Biochemist: This site asks a binder to deal with basic side chains, exposed backbone and a cluster of aromatic rings all at once. The target is a pyridoxamine 5'-phosphate oxidase N-terminal domain-containing protein from the Asgard group.

Its sequence is: MKCMKIEDVIDYFKTQPLMYLATIDGDKPKVRPMTLIYHKDTCWFVSIAGRKKIKELEANSFVEFAINPQDREDMSTIRGTGKTILIDDAEIRQDLANAIPWFDGYWESAEDPRFYLYKIDLEKISVQIPVKRDIHIFDLKTGDTEIKSE

The starting nanobody is: EVQLVESGGGLVEAGGSLRLSCVASGLEDNDPAMAWFRQVPGQEREFVSHIGWRGRSAYYADSVKGRFTISRDNAKNAMYLQMNELKPDDTAVYYCAADEDGMGYFDNPGAYDFWGQGTQVTVSS

Computed backbone of the complex, before any changes:
């Protein structure tokens, strides 16, 4: 097996995988399944007006997500931590609306007030390496990589 | 308490039609993500169709495209699956699924927290 690099994890994000996204509701954790959207070197997700996560993120923008890659021997649990940013920019909203193949099932246009677009400003990504039982931690703010035994 | 109740299953000859219904109650979100899955004993649940709240599905499974049509009636909190040109390979228990706070990846069973009890569809050759 080749040494795990952050590019290997990024390549997996390009498959737009199922992630379980954790948010905070007061002093309680909440989690739900989401599509991780990888587009233009950035992780995003979308939601619809009235969903519970919207008020949670408004009050506390910190998130963690977990992804469990299927049919991979070189990586297992991927976790990402960071902060969300609600995107109001019309050009970015249109760009993401164009990049999401199932967009038209939910919104008429990028100007639809029910269309919520979030950027994830990632701080750290970790990936578990199943055979070696290592965890590779990539600090996206410093550029440092740490390898820890499970 | 969320409840999803399927109905409309039964025994039908190949080439026939059935219409499945799913009635939802107890949902807090008035526009949940909803889908149909099916399962043959000893196999994992297989995606059939998904519908968004504006009445158009993003996806049908390739095996059912052109034969099955998903629809919903938001006034009745109901979702329907019209199944035409049924084949023996369509024999399965069909499940209604819903999620109130997830988004995207609608063809994966892990995206849904609420499930009905299922309705048996049997297609004889």
């Amino acid at each position: 097996m080749k040494c795990m690099k952050i590019e290997d994890v990024i390549d997996y994000f390009k498959t737009q995988p199922l992630m379980y996204l954790a948010t905070i509701d007061g002093d309680k954790p909440k989690v739900r399944p989401m599509t991780l959207i990888y587009h233009k070197d950035t992780c995003w997700f979308v939601s619809i007006a009235g969903r519970k996560k919207i008020k949670e993120l408004e009050a506390n923008s910190f998130v963690e997500f977990a992804i469990n890659p299927q049919d991979r021997e070189d990586m297992s649990t991927i976790r990402g931590t960071g902060k969300t940013i609600l995107i109001d920019d019309a050009e970015i909203r249109q760009d993401l609306a164009n990049a999401i193949p199932w967009f038209d099932g939910y919104w008429e246009s990028a100007e639809d007030p029910r269309f919520y677009l979030y950027k994830i400003d990632l701080e750290k990504i970790s990936v578990q390496i199943p055979v070696k039982r290592d965890i590779h931690i990539f600090d996206l703010k410093t550029g440092d990589t740490e390898i820890k035994s499970e | 308490e969320v409840q999803l109740v399927e109905s409309g299953g039964g025994l039908v000859e190949a080439g026939g039609s059935l219409r499945l219904s799913c009635v939802a109650s107890g949902l807090e979100d008035n526009d949940p993500a909803m889908a149909w899955f099916r399962q043959v004993p000893g196999q994992e649940r297989e995606f059939v169709s998904h519908i968004g709240w504006r009445g158009r599905s993003a996806y049908y499974a390739d095996s059912v495209k052109g034969r099955f049509t998903i629809s919903r009636d938001n006034a009745k909190n109901a979702m329907y699956l019209q199944m035409n040109e049924l084949k023996p390979d369509d024999t399965a228990v069909y499940y209604c699924a819903a999620d109130e706070d997830g988004m995207g990846y609608f063809d994966n069973p892990g995206a849904y927290d609420f499930w009905g009890q299922g309705t048996q569809v049997t297609v004889s050759s």

Structural biologist: Every structure and binding effect here is computed, and none is measured. Numbering runs sequentially along each chain, without an antibody scheme. Each round compares a binder replacement with the reference, the best design so far.

Biochemist: A quick check on Y105→V: gain, loss, or wash?

Structural biologist: A predicted wash. This CDR3 position keeps its backbone hydrogen bond to target T35, and valine rests against target L18 and T35. Binder G104 also picks up a backbone bond to T35, but with no net benefit, tyrosine stays.

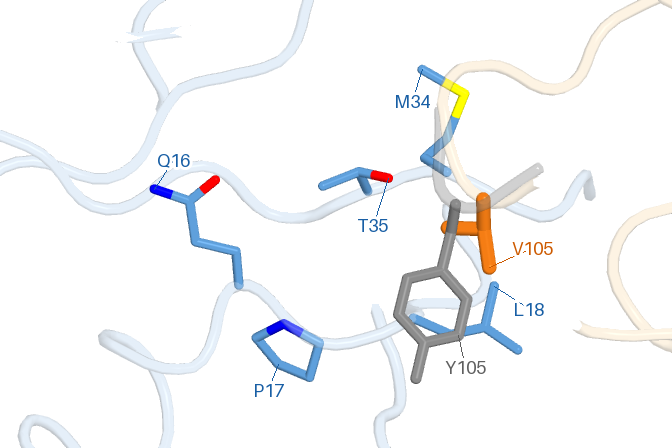
Y105→V, with the old side chain gray, the new one orange, and target Q16, P17, L18, M34 and T35 blue. Dashes in these pictures mark polar contacts in a single prediction; the text goes by what most predictions agree on, which may be fewer bonds.

Biochemist: Is binding better after R56→S, or not?

Structural biologist: Not better; it is predicted to be unchanged. Neither residue at this CDR2 position holds a lasting contact with the target, which probably explains the indifference. Arginine stays.

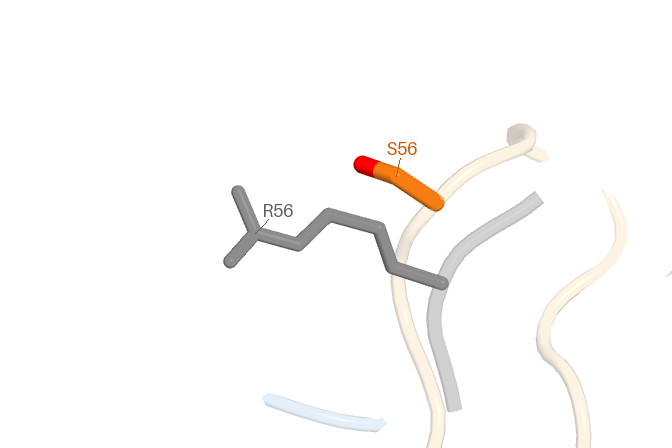
R56→S, with the old binder laid onto the new pose and no target residue near enough to draw.

Biochemist: Is the Y59→V variant expected to keep, gain or lose binding?

Structural biologist: It is expected to keep it. The CDR2 tyrosine lies against target W102, while valine has no steady partner, and binder W53 also leaves target I48. Those contacts seem dispensable here. The reference stands.

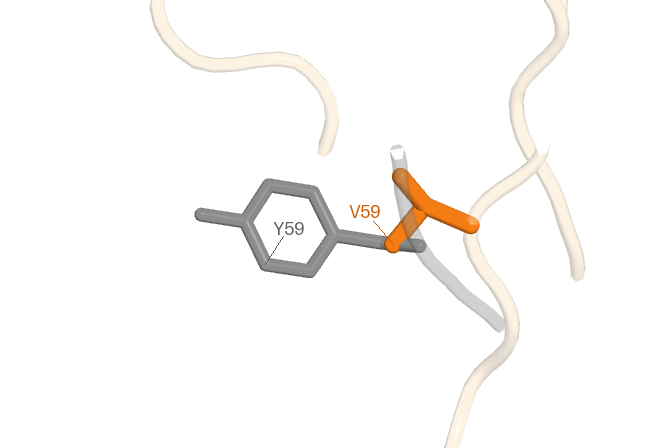
Y59→V, with the old binder overlaid on the new pose and no target residue within drawing range.

Biochemist: Does D29→G strengthen or weaken the complex?

Structural biologist: Neither, in the model. CDR1 gives up a salt bridge to target R51, and binder D101 loses one to target R32. New contacts may compensate, including binder E100 against target R51 and binder D101 against target M34. The replacement is not kept.

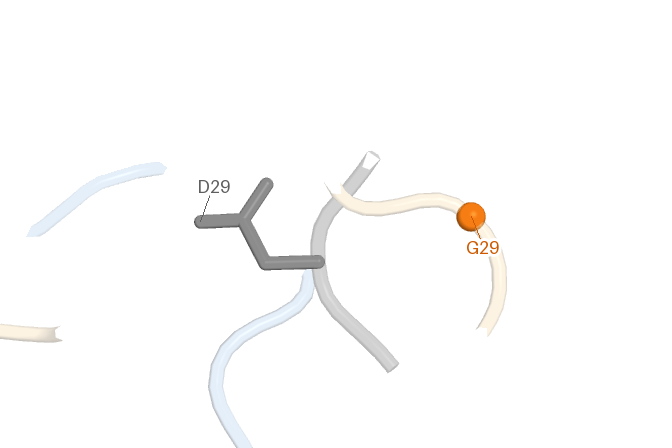
D29→G, with the old binder superposed on the new pose and no target residue close enough to show.

Biochemist: How does G110→S compare with the reference?

Structural biologist: It probably matches it. The CDR3 glycine's backbone hydrogen-bonds to target Y20, whereas serine only grazes target Y20 and P33. That bond apparently contributes little, and the starting design remains the reference.

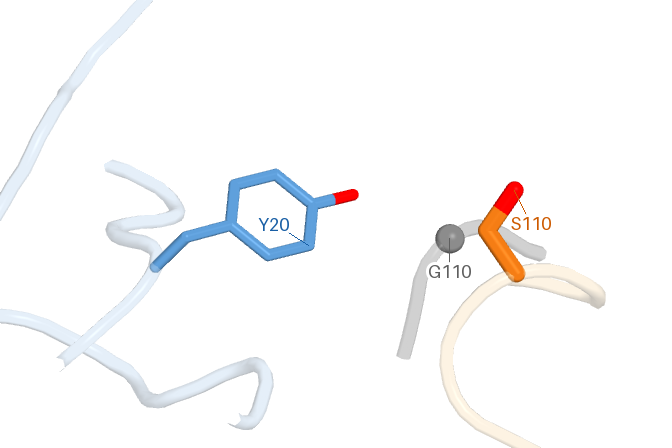
G110→S beside target Y20.

Biochemist: Is N108→R tolerated without loss of affinity?

Structural biologist: Yes, and predicted affinity even improves, so this becomes the reference. The direct contacts don't explain it: in CDR3, asparagine just brushes target L18, and arginine just brushes target Q16.

The benefit may be indirect. Binder D99 gains a salt bridge to target R51, and binder Y59 reaches target G105 and the backbone of D104. Meanwhile binder H50 and W53 lose contacts with target Y106.

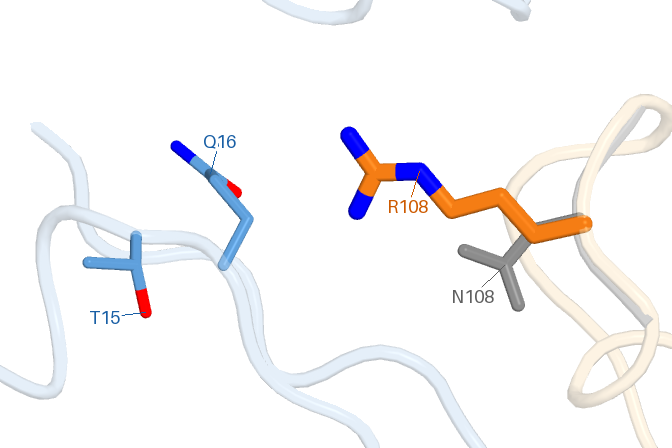
N108→R near target T15 and Q16, with the old binder laid onto the new pose.

Biochemist: With R108 in place, is Y105→N a gain, a loss, or a wash?

Structural biologist: A computed gain, and it is carried forward. In the reference, tyrosine lies against target Q16, T35, P101 and W102. Asparagine keeps the backbone bond to target T35, touches L18, and adds side-chain hydrogen bonds to T35 and the backbone of Q16.

An amide can both donate and accept hydrogen bonds, which plausibly suits these polar partners. The pose also shifts, returning binder W53 to target I48 and Y106 and breaking the new salt bridge from binder D99, so the effect may not be purely local.

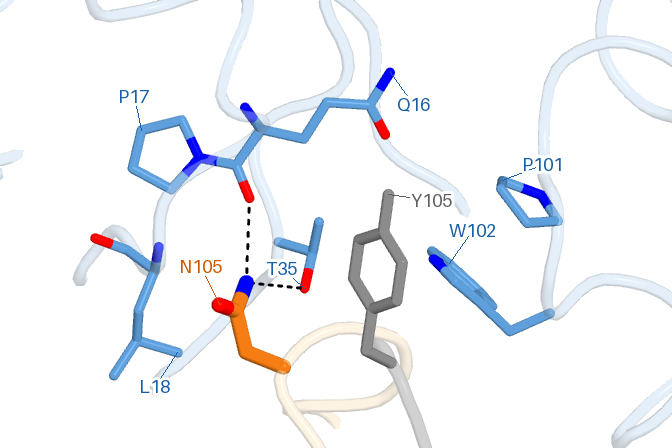
Y105→N among target Q16, P17, L18, T35, P101 and W102.

Biochemist: Is binding better after G104→R, next door?

Structural biologist: No, it is predicted to be far worse. Glycine only skims target T35 and W102, while arginine presses against target L18, M34 and T35, and binder D99 loses its hydrogen bond to target Y106. My inference is that a bulky side chain disturbs how CDR3 sits, despite the added contact. Glycine stays.

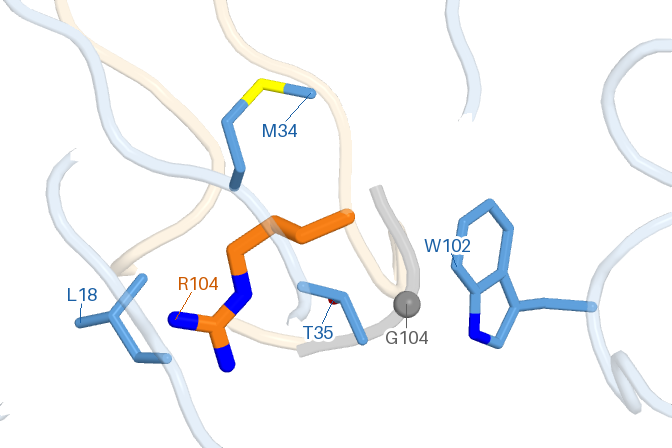
G104→R with target L18, M34, T35 and W102.

Biochemist: Should I expect E28→G to keep, gain or lose binding?

Structural biologist: Expect a gain; this becomes the reference. The CDR1 glutamate lies against target K52 and forms a salt bridge with it, while glycine has no stable contact, so the local change is no explanation.

Elsewhere, binder D31 gains a salt bridge to target R114, and binder R54 bonds to the backbone of target D104 and G105. Binder D29 lets go of target R51, and binder W53 leaves target I48 and Y106. Releasing CDR1 may let the loops settle more favorably.

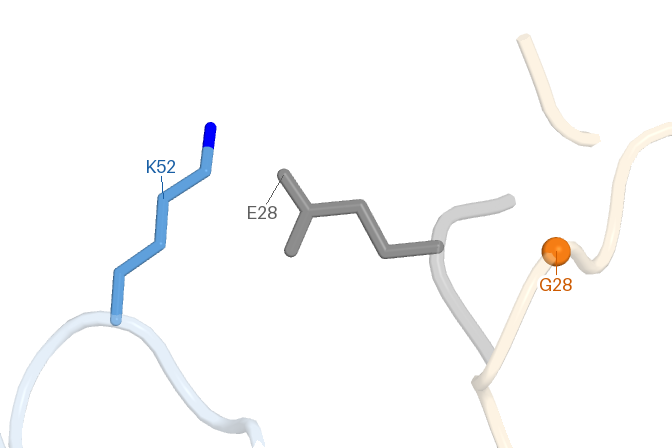
E28→G beside target K52.

Biochemist: Does G102→W strengthen or weaken the complex?

Structural biologist: It weakens the modelled complex greatly. This CDR3 glycine makes a backbone-to-backbone hydrogen bond with target P33. Tryptophan keeps it and adds packing against target L18, P33, M34 and T35, but binder R54 loses contacts with target G105 and Y106. Fitting the ring in probably unsettles the wider interface, and it is not kept.

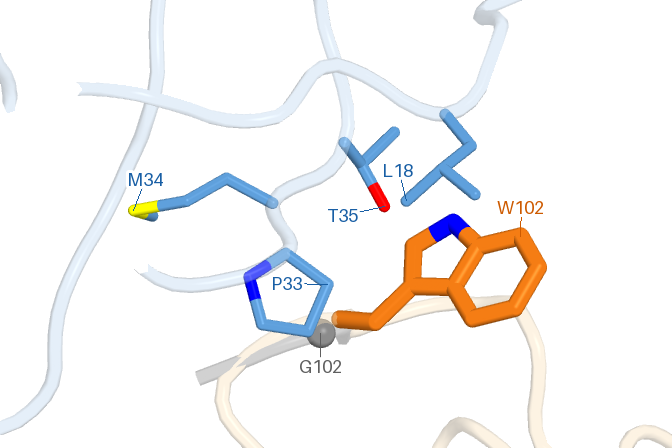
G102→W against target L18, P33, M34 and T35.

Biochemist: Evaluate D101→E against the reference.

Structural biologist: It probably underperforms. The CDR3 aspartate lies against target R32 and K53 and forms salt bridges with R51 and K53. Glutamate retains the R32 contact and K53 bridge but misses R51. Since the charge is the same, the extra methylene likely misplaces the carboxylate. Aspartate stays.

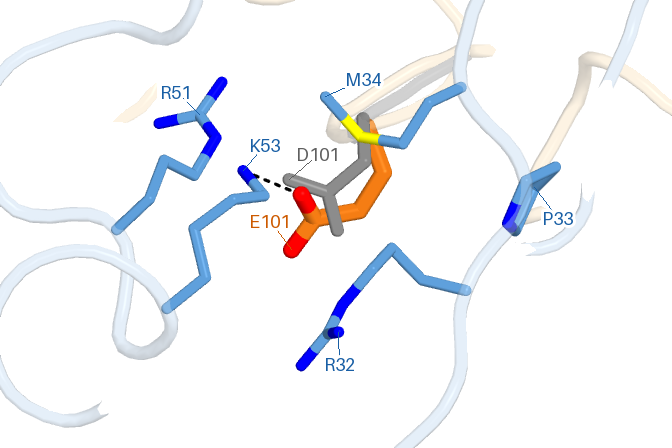
D101→E among target R32, P33, M34, R51 and K53.

Biochemist: Is M103→S tolerated without loss of affinity?

Structural biologist: No, predicted affinity falls. Methionine reaches from CDR3 into a largely hydrophobic pocket of target V46, S47, W102, Y106 and W107. Serine makes hydrogen bonds to target T35 and Y106, but that packing disappears and the pose shifts. The polar bonds apparently cannot pay for vacating the pocket, so methionine stays.

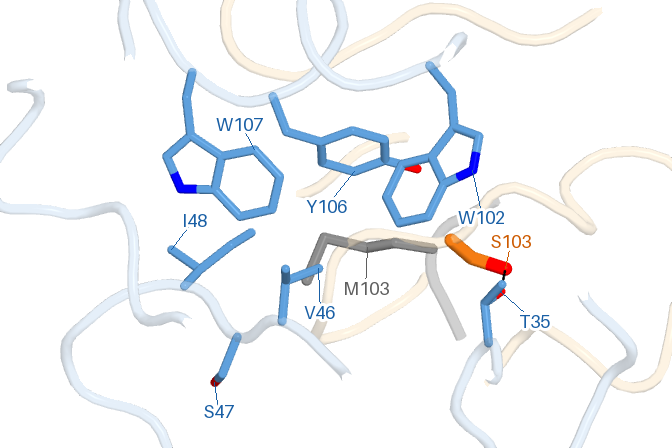
M103→S with target T35, V46, S47, I48, W102, Y106 and W107.

Biochemist: A quick check on W53→Y in this round: gain, loss, or wash?

Structural biologist: A wash, by prediction. Both CDR2 residues bond through their backbone to that of target G105, which may be why the choice of ring matters little. Binder R54 loses some packing on target Y106 and W107 without evident cost. Tryptophan stays.

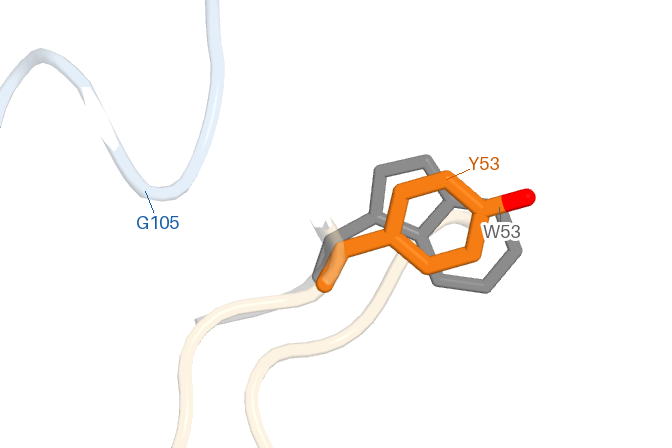
W53→Y beside target G105.

Biochemist: Is binding better after N105→T, or not?

Structural biologist: It is computed to be much worse, so asparagine stays. Threonine preserves the hydrogen bonds to target T35 but loses the bond to the Q16 backbone and the contact with L18. Binder D31 and R54 also lose polar contacts. Polarity alone seems insufficient: the short, branched side chain probably lacks the amide's reach.

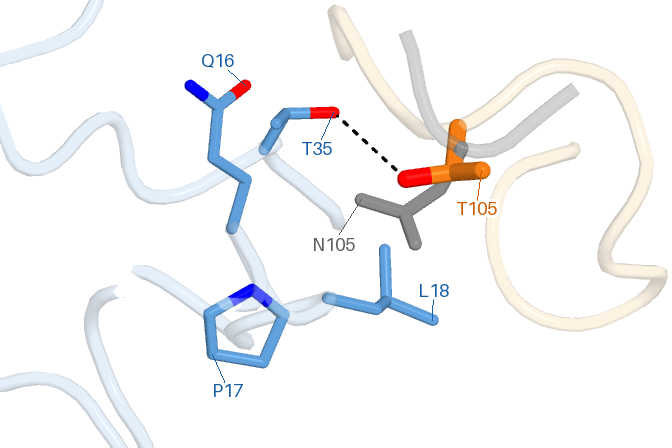
N105→T with target Q16, P17, L18 and T35.

Biochemist: Is D31→G expected to keep, gain or lose binding?

Structural biologist: It is expected to keep it. Glycine removes the CDR1 salt bridge to target R114 and offers no contact in return. Perhaps that charge pair scarcely repays the cost of shedding water. The reference is unchanged.

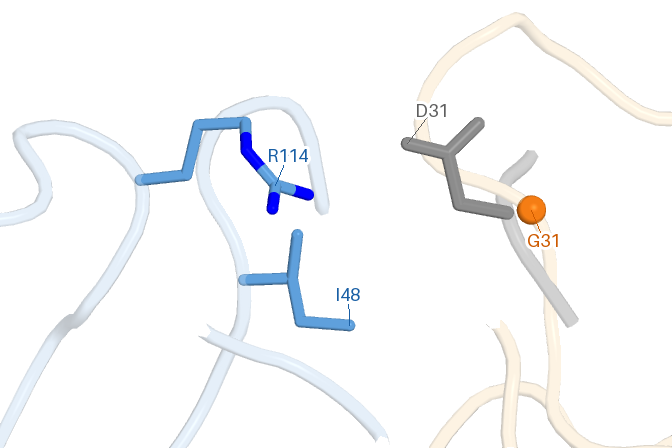
D31→G near target I48 and R114.

Biochemist: Does D31→N strengthen or weaken the complex?

Structural biologist: Neither, as modelled. The salt bridge gives way to glancing contacts with target I48, R51, Y106 and R114. As with glycine, binder Y59 loses its bond to the backbone of target P101. Both rounds suggest the charge is optional, though aspartate remains.

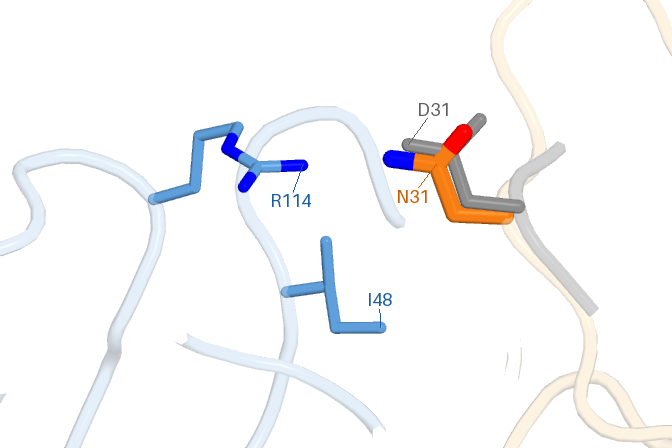
D31→N near target I48 and R114.

Biochemist: How does G104→Y fare against the reference?

Structural biologist: It probably underperforms by a wide margin and is dropped. Where glycine hardly meets the target, tyrosine lies against target Q16, T35 and W102 and adds a backbone bond to T35. However, binder W53 and R54 lose bonds to the backbone of target G105 and D104, respectively. Charged and aromatic replacements both suffer, suggesting a need for glycine's small size or backbone freedom.

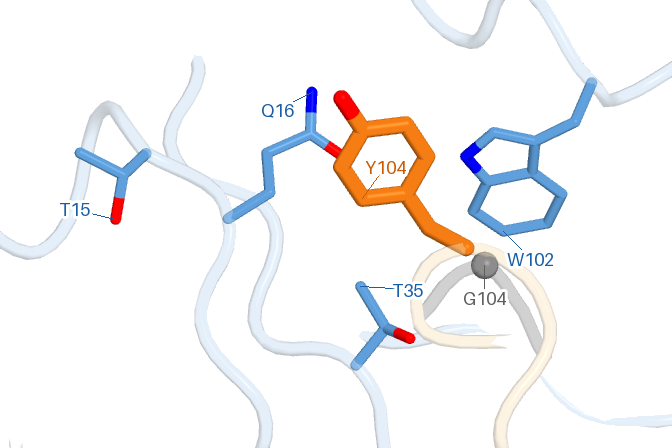
G104→Y among target T15, Q16, T35 and W102.

Biochemist: Is G102→F tolerated without loss of affinity?

Structural biologist: No, predicted affinity drops sharply, and glycine stays. Phenylalanine touches target L18, P33 and M34 but forfeits the backbone bond to P33, and binder D101 stops packing against target R32. Tryptophan keeps that backbone bond and still fares badly, so bulk or lost flexibility is the likelier shared cause.

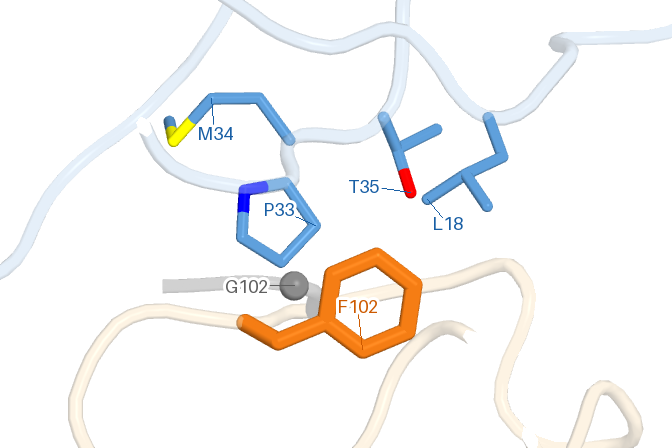
G102→F beside target L18, P33, M34 and T35.

Biochemist: Which design comes out best overall?

Structural biologist: The one carrying E28→G, Y105→N and N108→R. It is predicted to bind far better than the start, with moderate confidence in the modelled interface.

Its sequence is: EVQLVESGGGLVEAGGSLRLSCVASGLGDNDPAMAWFRQVPGQEREFVSHIGWRGRSAYYADSVKGRFTISRDNAKNAMYLQMNELKPDDTAVYYCAADEDGMGNFDRPGAYDFWGQGTQVTVSS

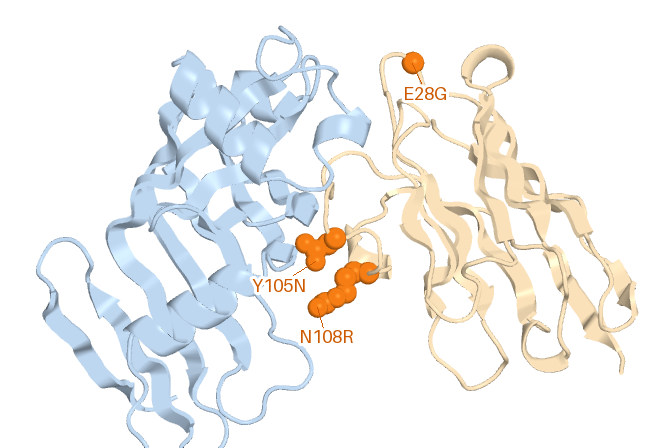
The final complex, with the target pale blue, the binder pale orange, and side chains that differ from the start as orange spheres.

Biochemist: So what does this target want from a binder?

Structural biologist: The predictions favor an interface carried by binder positions 101 to 105 in CDR3. They prefer a short acid at 101 for target R51 and K53, methionine's hydrophobic reach at 103 for the aromatic pocket, and asparagine at 105 to link target T35 with the Q16 backbone. Between these they favor glycines at 102 and 104, although the only comparisons are with large residues. Glycine at binder 28 and arginine at 108 also help, possibly indirectly, while the replacements tried at 29, 31, 53, 56, 59 and 110 make little difference.

They argue against bulk at 102 or 104, a longer acid at 101, a small polar residue at 103, and threonine at 105. On this target, extra contact appears to be a poor trade if it disturbs the fit of that loop.